The surface covered by this nanobody, on a thioredoxin family protein from Pseudomonas, was largely helical, with adjoining loops and a stretch near the C-terminus. All structures and binding changes described here came from computation, and none was measured.

Target sequence: MPEMTILEDVQAARQQLQPVPRPRPCVVLLHVEHCPPCKQLHPEVERVARVTPDVDFFSFQAEGQDALCEELGVVGFPAQVFTDCQGNQNAVVGTNWTRINSALDKLLPEHLRLKPRSP

Starting nanobody: QVQLQESGGGLVQAGGSLRLSCAVSGSIFKILFMDWYRQAPGKQRELVASLFNERLTDYADSVKGRFTITRDNAKNTVYLQMNSLKPEDTAVYYCHALVLPSEDDERTYDYWGQGTQVTVSS

In silico complex, binder last:
């Protein structure tokens, strides 16, 4: 049962957030304390992680990490950074599942996509 | 408004099978999760089977290999096929949906059915 891996410090987060080729796509959930939307989204993403075992899921508490967030173009929380196997990255800020699903679909092989092309 | 309606519960002997149905009605954009939960007397409600974005499934260890969650291609109806039923499967089974009411919503909404009783006799 895959769970989200907690990244303990900013160096660990930066390693997972590098936009470089990798064998498995990943999602890094960026969150902060005292953030009601973060508390709502976090368990929903945990459920997604359990049903998408081909994608590595991480969480990182980004309190005080202005430099990292600026580099990623993350302007608010919660945010998710989606990185595919080629190192292409897409960040989604907020809790809109239409945008989240669109970004997640790009990490999956076509036959596993959550929203296949319309017939 | 969105409503969930379960059917298919009942009394069955151990080793038997039942198929539960959950029909979703109302105006919705997308169902993020369709789930079956169950609650036995004196126990907490537990997740039994889950269907994410119509395709990806997960199961509680206690039912894996015996229960199958599927979706009717006619949309918005989800089934739980329960095979090799055991007395410990006796519970009220609830359908649950985590729903996106519109494309632009920033929130998800939970909807629950009223539950259907499954009783497995030895």
């Amino acid at each position: 049962m895959p769970e989200m891996t907690i990244l303990e410090d900013v160096q660990a987060a930066r390693q997972q957030l590098q936009p470089v080729p990798r064998p498995r796509p990943c999602v890094v959930l960026l969150h902060v304390e005292h953030c009601p939307p973060c508390k709502q989204l976090h368990p929903e993403v945990e459920r997604v992680a359990r049903v998408t075992p081909d994608v590595d899921f991480f969480s990182f508490q980004a309190e005080g990490q202005d430099a990292l967030c600026e580099e990623l173009g993350v302007v608010g929380f919660p945010a998710q950074v989606f990185t595919d196997c080629q190192g292409n990255q897409n960040a989604v800020v907020g809790t809109n599942w239409t945008r989240i699903n669109s970004a997640l679909d790009k990490l999956l092989p076509e036959h596993l996509r959550l929203k296949p092309r319309s017939p | 408004q969105v409503q969930l309606q379960e059917s298919g519960g009942g009394l069955v002997q151990a080793g038997g099978s039942l198929r539960l149905s959950c029909a979703v009605s109302g105006s919705i954009f997308k169902i993020l999760f369709m789930d079956w939960y169950r609650q036995a007397p004196g126990k907490q409600r537990e997740l039994v089977a889950s269907l994410f974005n119509e395709r990806l499934t997960d199961y509680a260890d206690s039912v894996k290999g015996r229960f199958t969650i599927t979706r009717d291609n006619a949309k918005n109806t989800v089934y739980l096929q329960m095979n090799s039923l055991k007395p410990e499967d006796t519970a009220v089974y609830y359908c649950h949906a985590l729903v996106l009411p519109s494309e632009d919503d920033e929130r998800t909404y939970d909807y629950w059915g009223q539950g259907t009783q499954v009783t497995v006799s030895s």

Residues are numbered sequentially along each chain, not by an antibody scheme. At the start, the binder's Phe33, Asp35 and Ser50 met the target's Arg47, its Phe52 lay against the target's Val48, Val51 and Leu104, and its Leu32 and Leu100 rested on the target's Trp97. Each step edited the reference, meaning the best binder so far.

The first step, Phe33Met + Asp104Pro, had a strongly unfavorable predicted effect on binding. In CDR1, Phe33 had packed against target Arg47 and Val48, while Asp104 in CDR3 only grazed target Asn96. The variant could not be placed reliably on the target. Either the loss of a flat ring or proline's constraint on the loop could have been responsible.

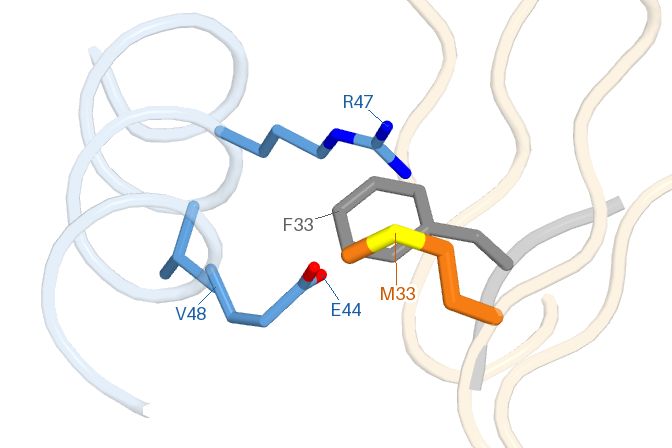
Phe33Met beside target Glu44, Arg47 and Val48, with the old side chain gray, the new one orange and target residues blue. The close-ups each come from a single predicted structure, whose polar contacts are dashed; some don't hold up in repeat predictions, and the text doesn't count them.

With Leu32Phe + Thr108His, the binder was predicted to hold the target far more loosely. Leu32 in CDR1 had rested on target Trp97, and Thr108 in CDR3 had packed against and hydrogen-bonded to target Glu44. Both replacements were bulkier and may have crowded the interface, but no dependable structure emerged to show it.

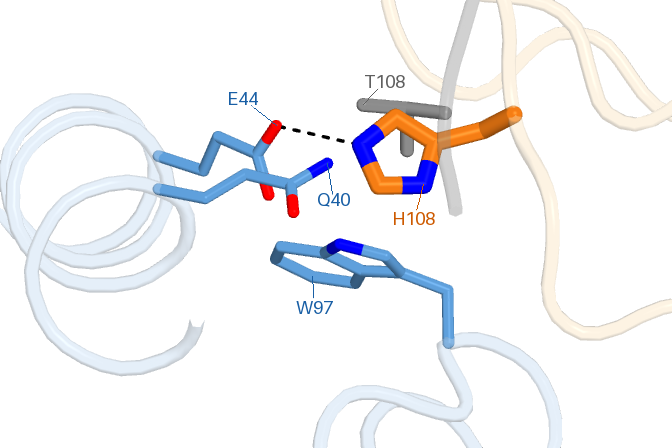
Thr108His with target Gln40, Glu44 and Trp97.

The Phe33Tyr + Ser50Val variant probably bound much less strongly, according to the model, and its binding mode was also uncertain. Tyrosine added a hydroxyl to the ring that lay against target Arg47 and Val48. Valine removed the CDR2 hydroxyl that had hydrogen-bonded to the same arginine. Both edits disturbed one site, so their effects could not be separated.

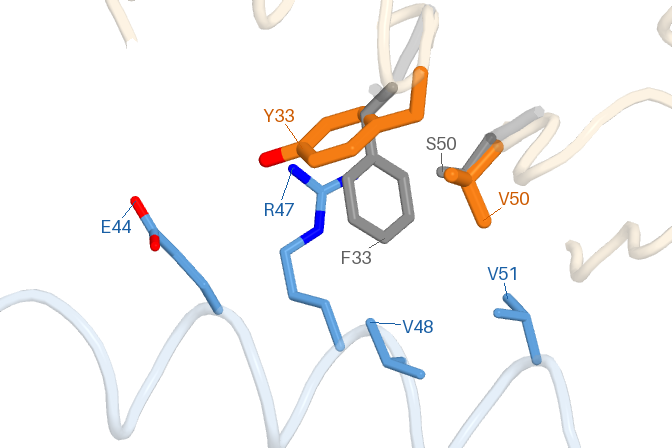
Phe33Tyr + Ser50Val laid onto the earlier design's pose, with target Glu44, Arg47, Val48 and Val51.

The binder with Glu106Ser + Thr108His was expected to bind less avidly than the reference. In CDR3, Ser106 kept the backbone hydrogen bond to target Thr95, and His108 packed against and hydrogen-bonded to target Gln40 as well as Glu44. Elsewhere, binder Asp58 gained packing on target Val51, but binder Phe33 lost target Val48, which may have outweighed the gains. Since His108 allowed a defined complex here, Leu32Phe became the likelier cause of the second step's result.

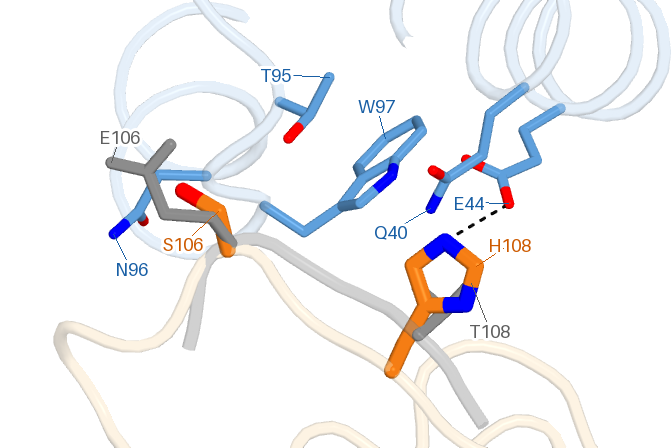
Glu106Ser + Thr108His with target Gln40, Glu44, Thr95, Asn96 and Trp97.

For Lys30Arg + Glu106Asp, the computed effect was favorable, and the variant became the reference. Lys30 in CDR1 had only brushed target Asn101, whereas Arg30 packed on target Leu114. The shorter Asp106 kept the backbone hydrogen bond to target Thr95 and added one to Gln40. Either edit could have supplied the gain. It came even though binder Arg55 lost its hydrogen bond to the target's Arg113 backbone and now lay near the like charge of target Lys115.

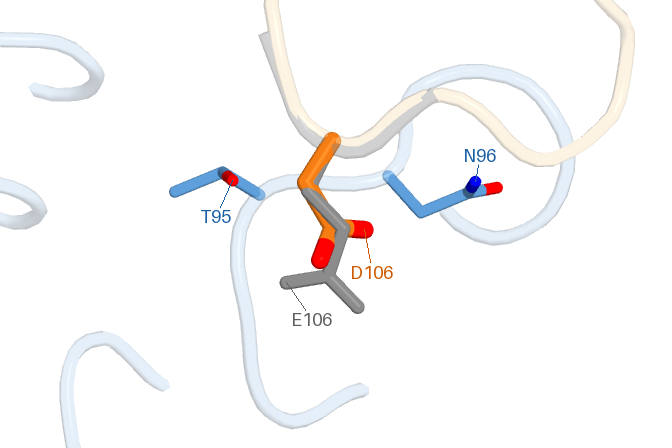
Glu106Asp with target Thr95 and Asn96.

Phe29His was predicted to be unfavorable. In the reference, this CDR1 phenylalanine packed on target Arg117 and made a backbone hydrogen bond to it. Histidine did neither and merely skimmed target Thr98. In CDR3, Asp104 and Asp106 also lost backbone hydrogen bonds to target Asn96 and Gln40, respectively. A smaller, more polar ring seemed a poorer partner for the arginine, with effects reaching beyond its own loop.

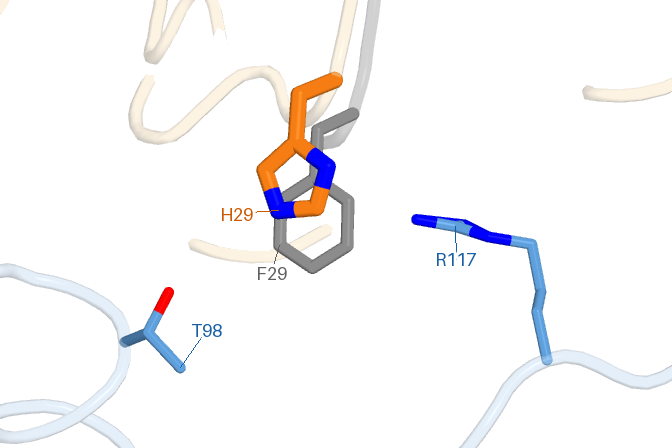
Phe29His with target Thr98 and Arg117.

Once Phe29Glu + Arg55Val was introduced, modelled binding became far looser. Despite its complementary charge, Glu29 hardly reached target Arg117, which formed a salt bridge with binder Glu54 instead. In CDR2, Val55 removed the charge near target Lys115 but gave up the packing on Leu112. Binder Glu103 also lost its hold on target Asn96 and Thr98. Both edits sacrificed packing, and either may have contributed.

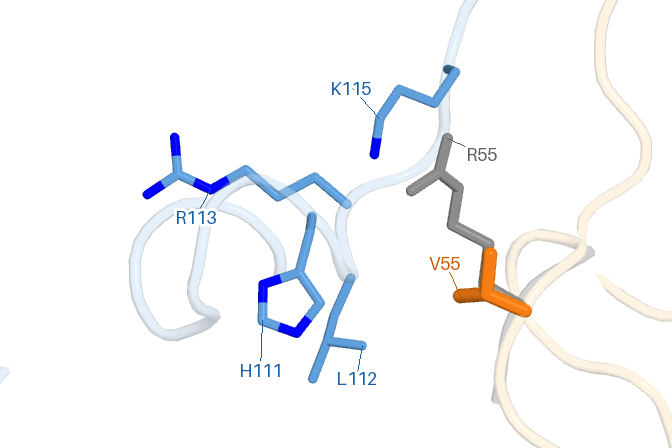
Arg55Val with target His111, Leu112, Arg113 and Lys115.

The Phe33Leu + Asp106Glu variant was predicted to bind much less strongly, and no trustworthy complex was obtained. Asp106 had made backbone hydrogen bonds to target Gln40 and Thr95, but glutamate at that position had been compatible with the starting complex. Suspicion therefore fell mainly on Leu33, which was hydrophobic but lacked phenylalanine's flat face for target Arg47 and Val48.

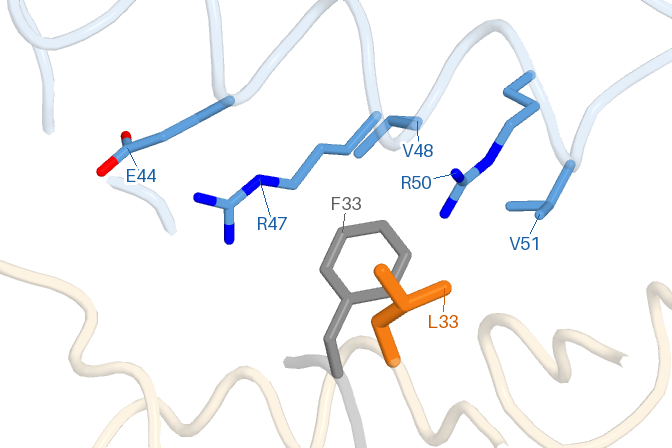
Phe33Leu with target Glu44, Arg47, Val48, Arg50 and Val51.

The binder with Arg30Phe + Arg107Asn was expected to bind about as avidly as the reference, which stayed in place. Phe30 left target Leu114 and barely met Asn101, while position 107 in CDR3 remained marginal to target Gln40. Binder Asp58 gained packing on target Arg50 and Val51. Either that compensated, or the Arg30 contact was worth little.

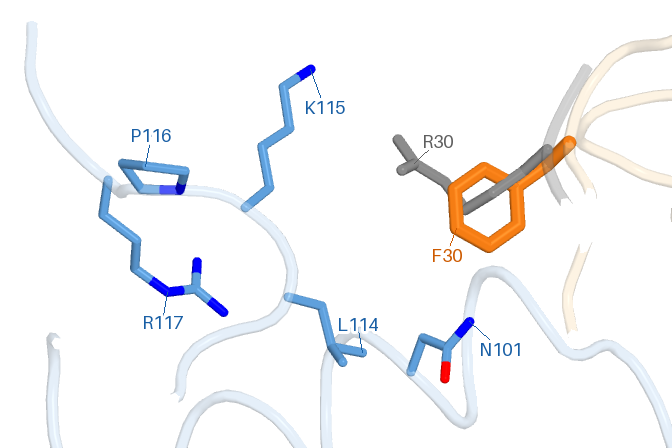
Arg30Phe with target Asn101, Leu114, Lys115, Pro116 and Arg117.

For Arg55Ile + Tyr59Phe, the predicted effect was essentially null, and the edits were not kept. Ile55 preserved the packing on target Leu112 without placing a charge near Lys115. Also in CDR2, Phe59 lost the faint contact that tyrosine had made with target Arg50. Removing the apparent repulsion was thus not enough for a gain in this pairing.

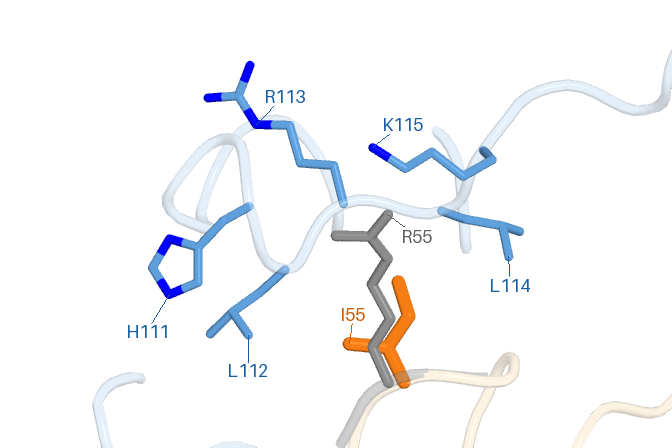
Arg55Ile with target His111, Leu112, Arg113, Leu114 and Lys115.

Ile28Gln + Asp58Gln came out unfavorable in the computation. Gln28 in CDR1 lost a slight contact with target Arg117, and Gln58 in CDR2 replaced a salt bridge to target Arg50 with packing alone. Among other shifts, binder Arg30 moved from target Leu114 to Thr98, and binder Glu103 lost its backbone hydrogen bond to target Asn96. The missing salt bridge was a plausible cost, though not one tested separately.

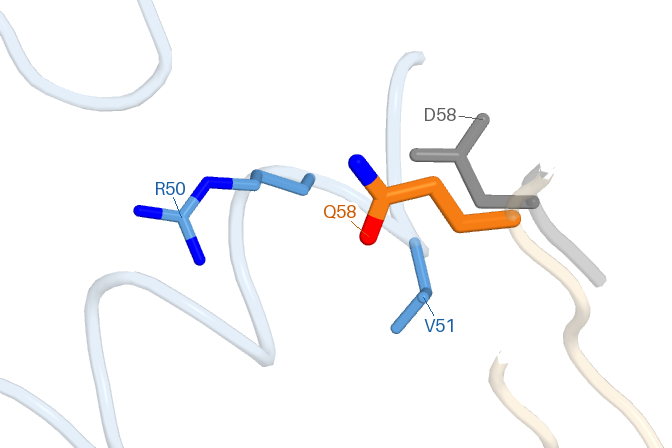
Asp58Gln with target Arg50 and Val51.

With Phe29Asn, the binder was predicted to bind far more loosely. The small polar side chain found no lasting partner in place of target Arg117. Binder Glu103 lost target Thr98, and binder Asp104 lost its backbone hydrogen bond to target Asn96. All the polar replacements of Phe29 had now coincided with lost CDR3 contacts, suggesting that the ring helped seat that loop too.

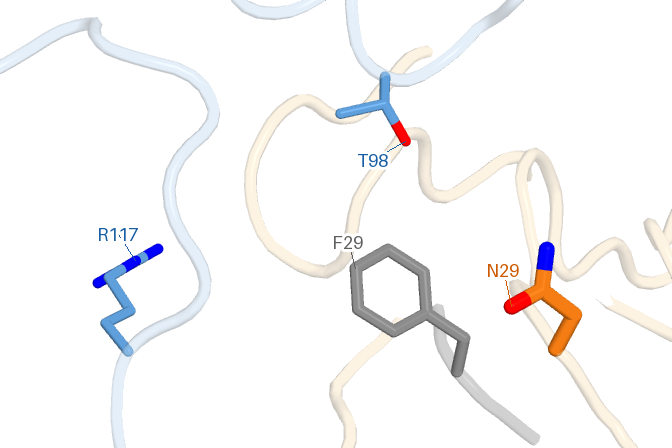
Phe29Asn with target Thr98 and Arg117.

The Arg30Asp + Phe52Tyr variant probably bound less strongly, by the model's estimate. Asp30 traded target Leu114 for packing and a salt bridge with Arg117. Tyr52 in CDR2 kept the contacts with target Val48, Val51 and Leu104 and added a hydrogen bond to Asn101. However, binder Asn53 lost its own bond to that asparagine, and binder Leu56 lost target Leu112. The new polar contacts appeared to displace existing ones rather than add to them.

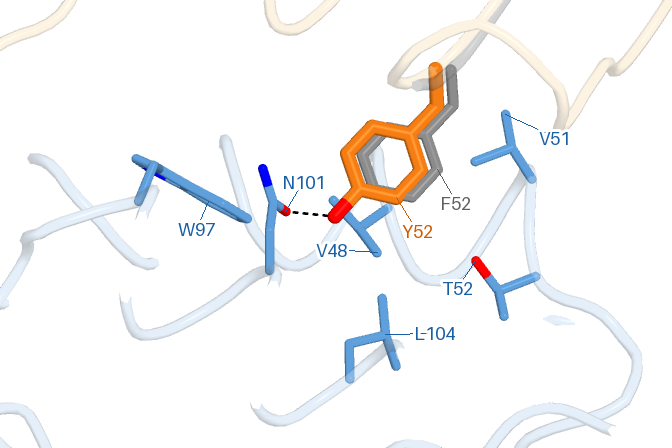
Phe52Tyr with target Val48, Val51, Thr52, Trp97, Asn101 and Leu104.

The binder with Leu56Met + Leu98Asp was expected to bind far less avidly than the reference, and it had no well-defined position on the target. Leu56 in CDR2 had bridged target Val51 and Leu112, and Leu98 in CDR3 had packed on target Glu44. Placing a carboxylate beside that glutamate was the more obvious liability, although the flexible methionine could not be ruled out.

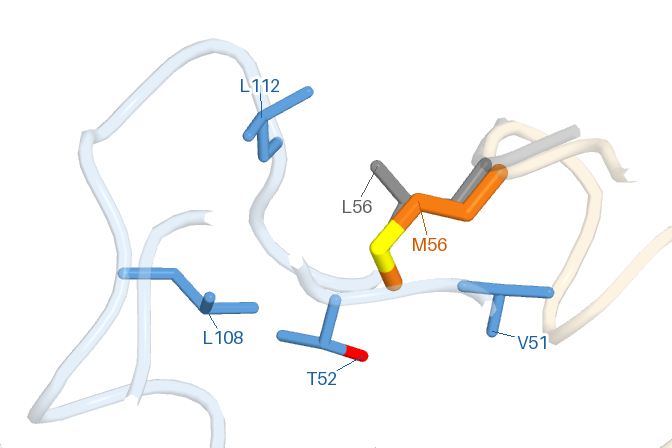
Leu56Met with target Val51, Thr52, Leu108 and Leu112.

The predicted effect of Arg55His was favorable, and the edit was carried forward. Histidine still packed on target Leu112, without the like-charge pairing with Lys115. Binder Glu54 gained packing on target Leu114, and binder Leu56 on target Thr52. Because the isoleucine variant had also removed the charge without a gain, the better fit of these neighbors probably mattered as well.

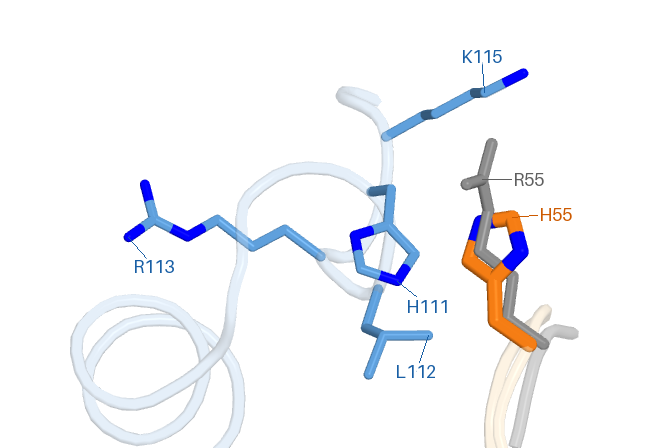
Arg55His with target His111, Leu112, Arg113 and Lys115.

Leu100Val made no appreciable difference to computed binding and was not retained. The shorter CDR3 side chain only grazed target Trp97, where leucine had packed against it. That particular contact therefore seemed to contribute little.

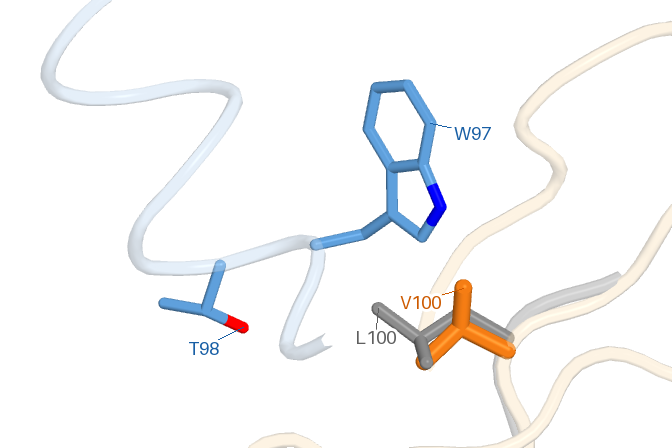
Leu100Val with target Trp97 and Thr98.

Once Asp58Phe + Pro101Arg was adopted, the binder was predicted to hold the target more tightly, and it became the reference. Phe58 exchanged the salt bridge with target Arg50 for packing against it. A broad aromatic face can suit an arginine, which might explain why this variant fared better than the one with Gln58. Position 101 in CDR3 had no persistent target contact before or after, but replacing proline could have altered the loop, so neither edit could take sole credit.

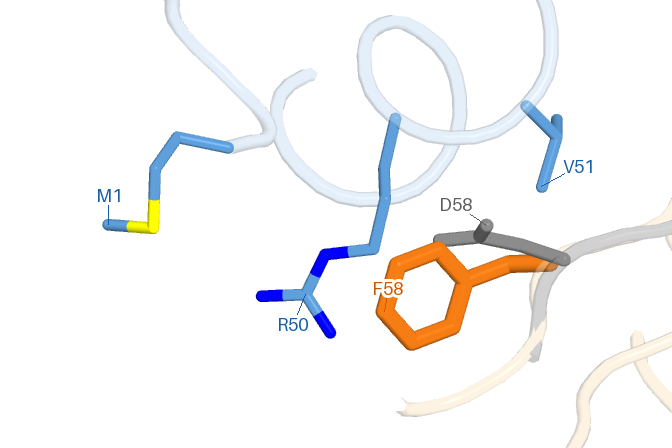
Asp58Phe with target Met1, Arg50 and Val51.

The best design overall carried Lys30Arg + Arg55His + Asp58Phe + Pro101Arg + Glu106Asp. Its interface was modelled with confidence, and its predicted binding was far better than that of the starting nanobody.

Final nanobody: QVQLQESGGGLVQAGGSLRLSCAVSGSIFRILFMDWYRQAPGKQRELVASLFNEHLTFYADSVKGRFTITRDNAKNTVYLQMNSLKPEDTAVYYCHALVLRSEDDDRTYDYWGQGTQVTVSS

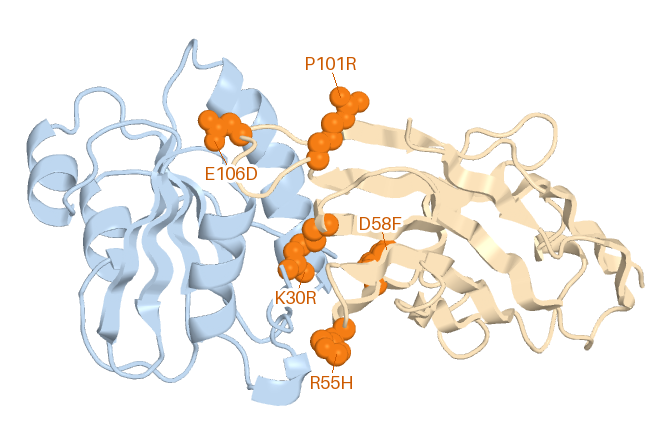
The whole final complex, with the target pale blue, the binder pale orange and the side chains that differ from the start as orange spheres.

The predictions favored phenylalanine against the target's arginines: binder Phe29 on Arg117, Phe33 on Arg47 and, less certainly, Phe58 on Arg50. The evidence was most direct for Phe29, while every replacement of Phe33 came with a second edit. The best design also kept Asp35 and Ser50 as polar partners for target Arg47, with Phe52 and Leu56 covering the hydrophobic patch around target Val51 and Leu32 on target Trp97. Position 55 did best with a histidine packed on target Leu112. In CDR3, the favored arrangement had Thr108 hydrogen-bonded to target Glu44, and residues 103 to 106 making backbone hydrogen bonds to target Gln40, Thr95, Asn96 and Thr98.

The models argued against polar residues at binder position 29 and, through paired edits only, against replacing Phe33, enlarging Leu32 or putting an acid near target Glu44. Binder positions 30, 59, 100 and 107 appeared more tolerant. Added hydrogen bonds and salt bridges brought no predicted benefit when established packing was lost along with them.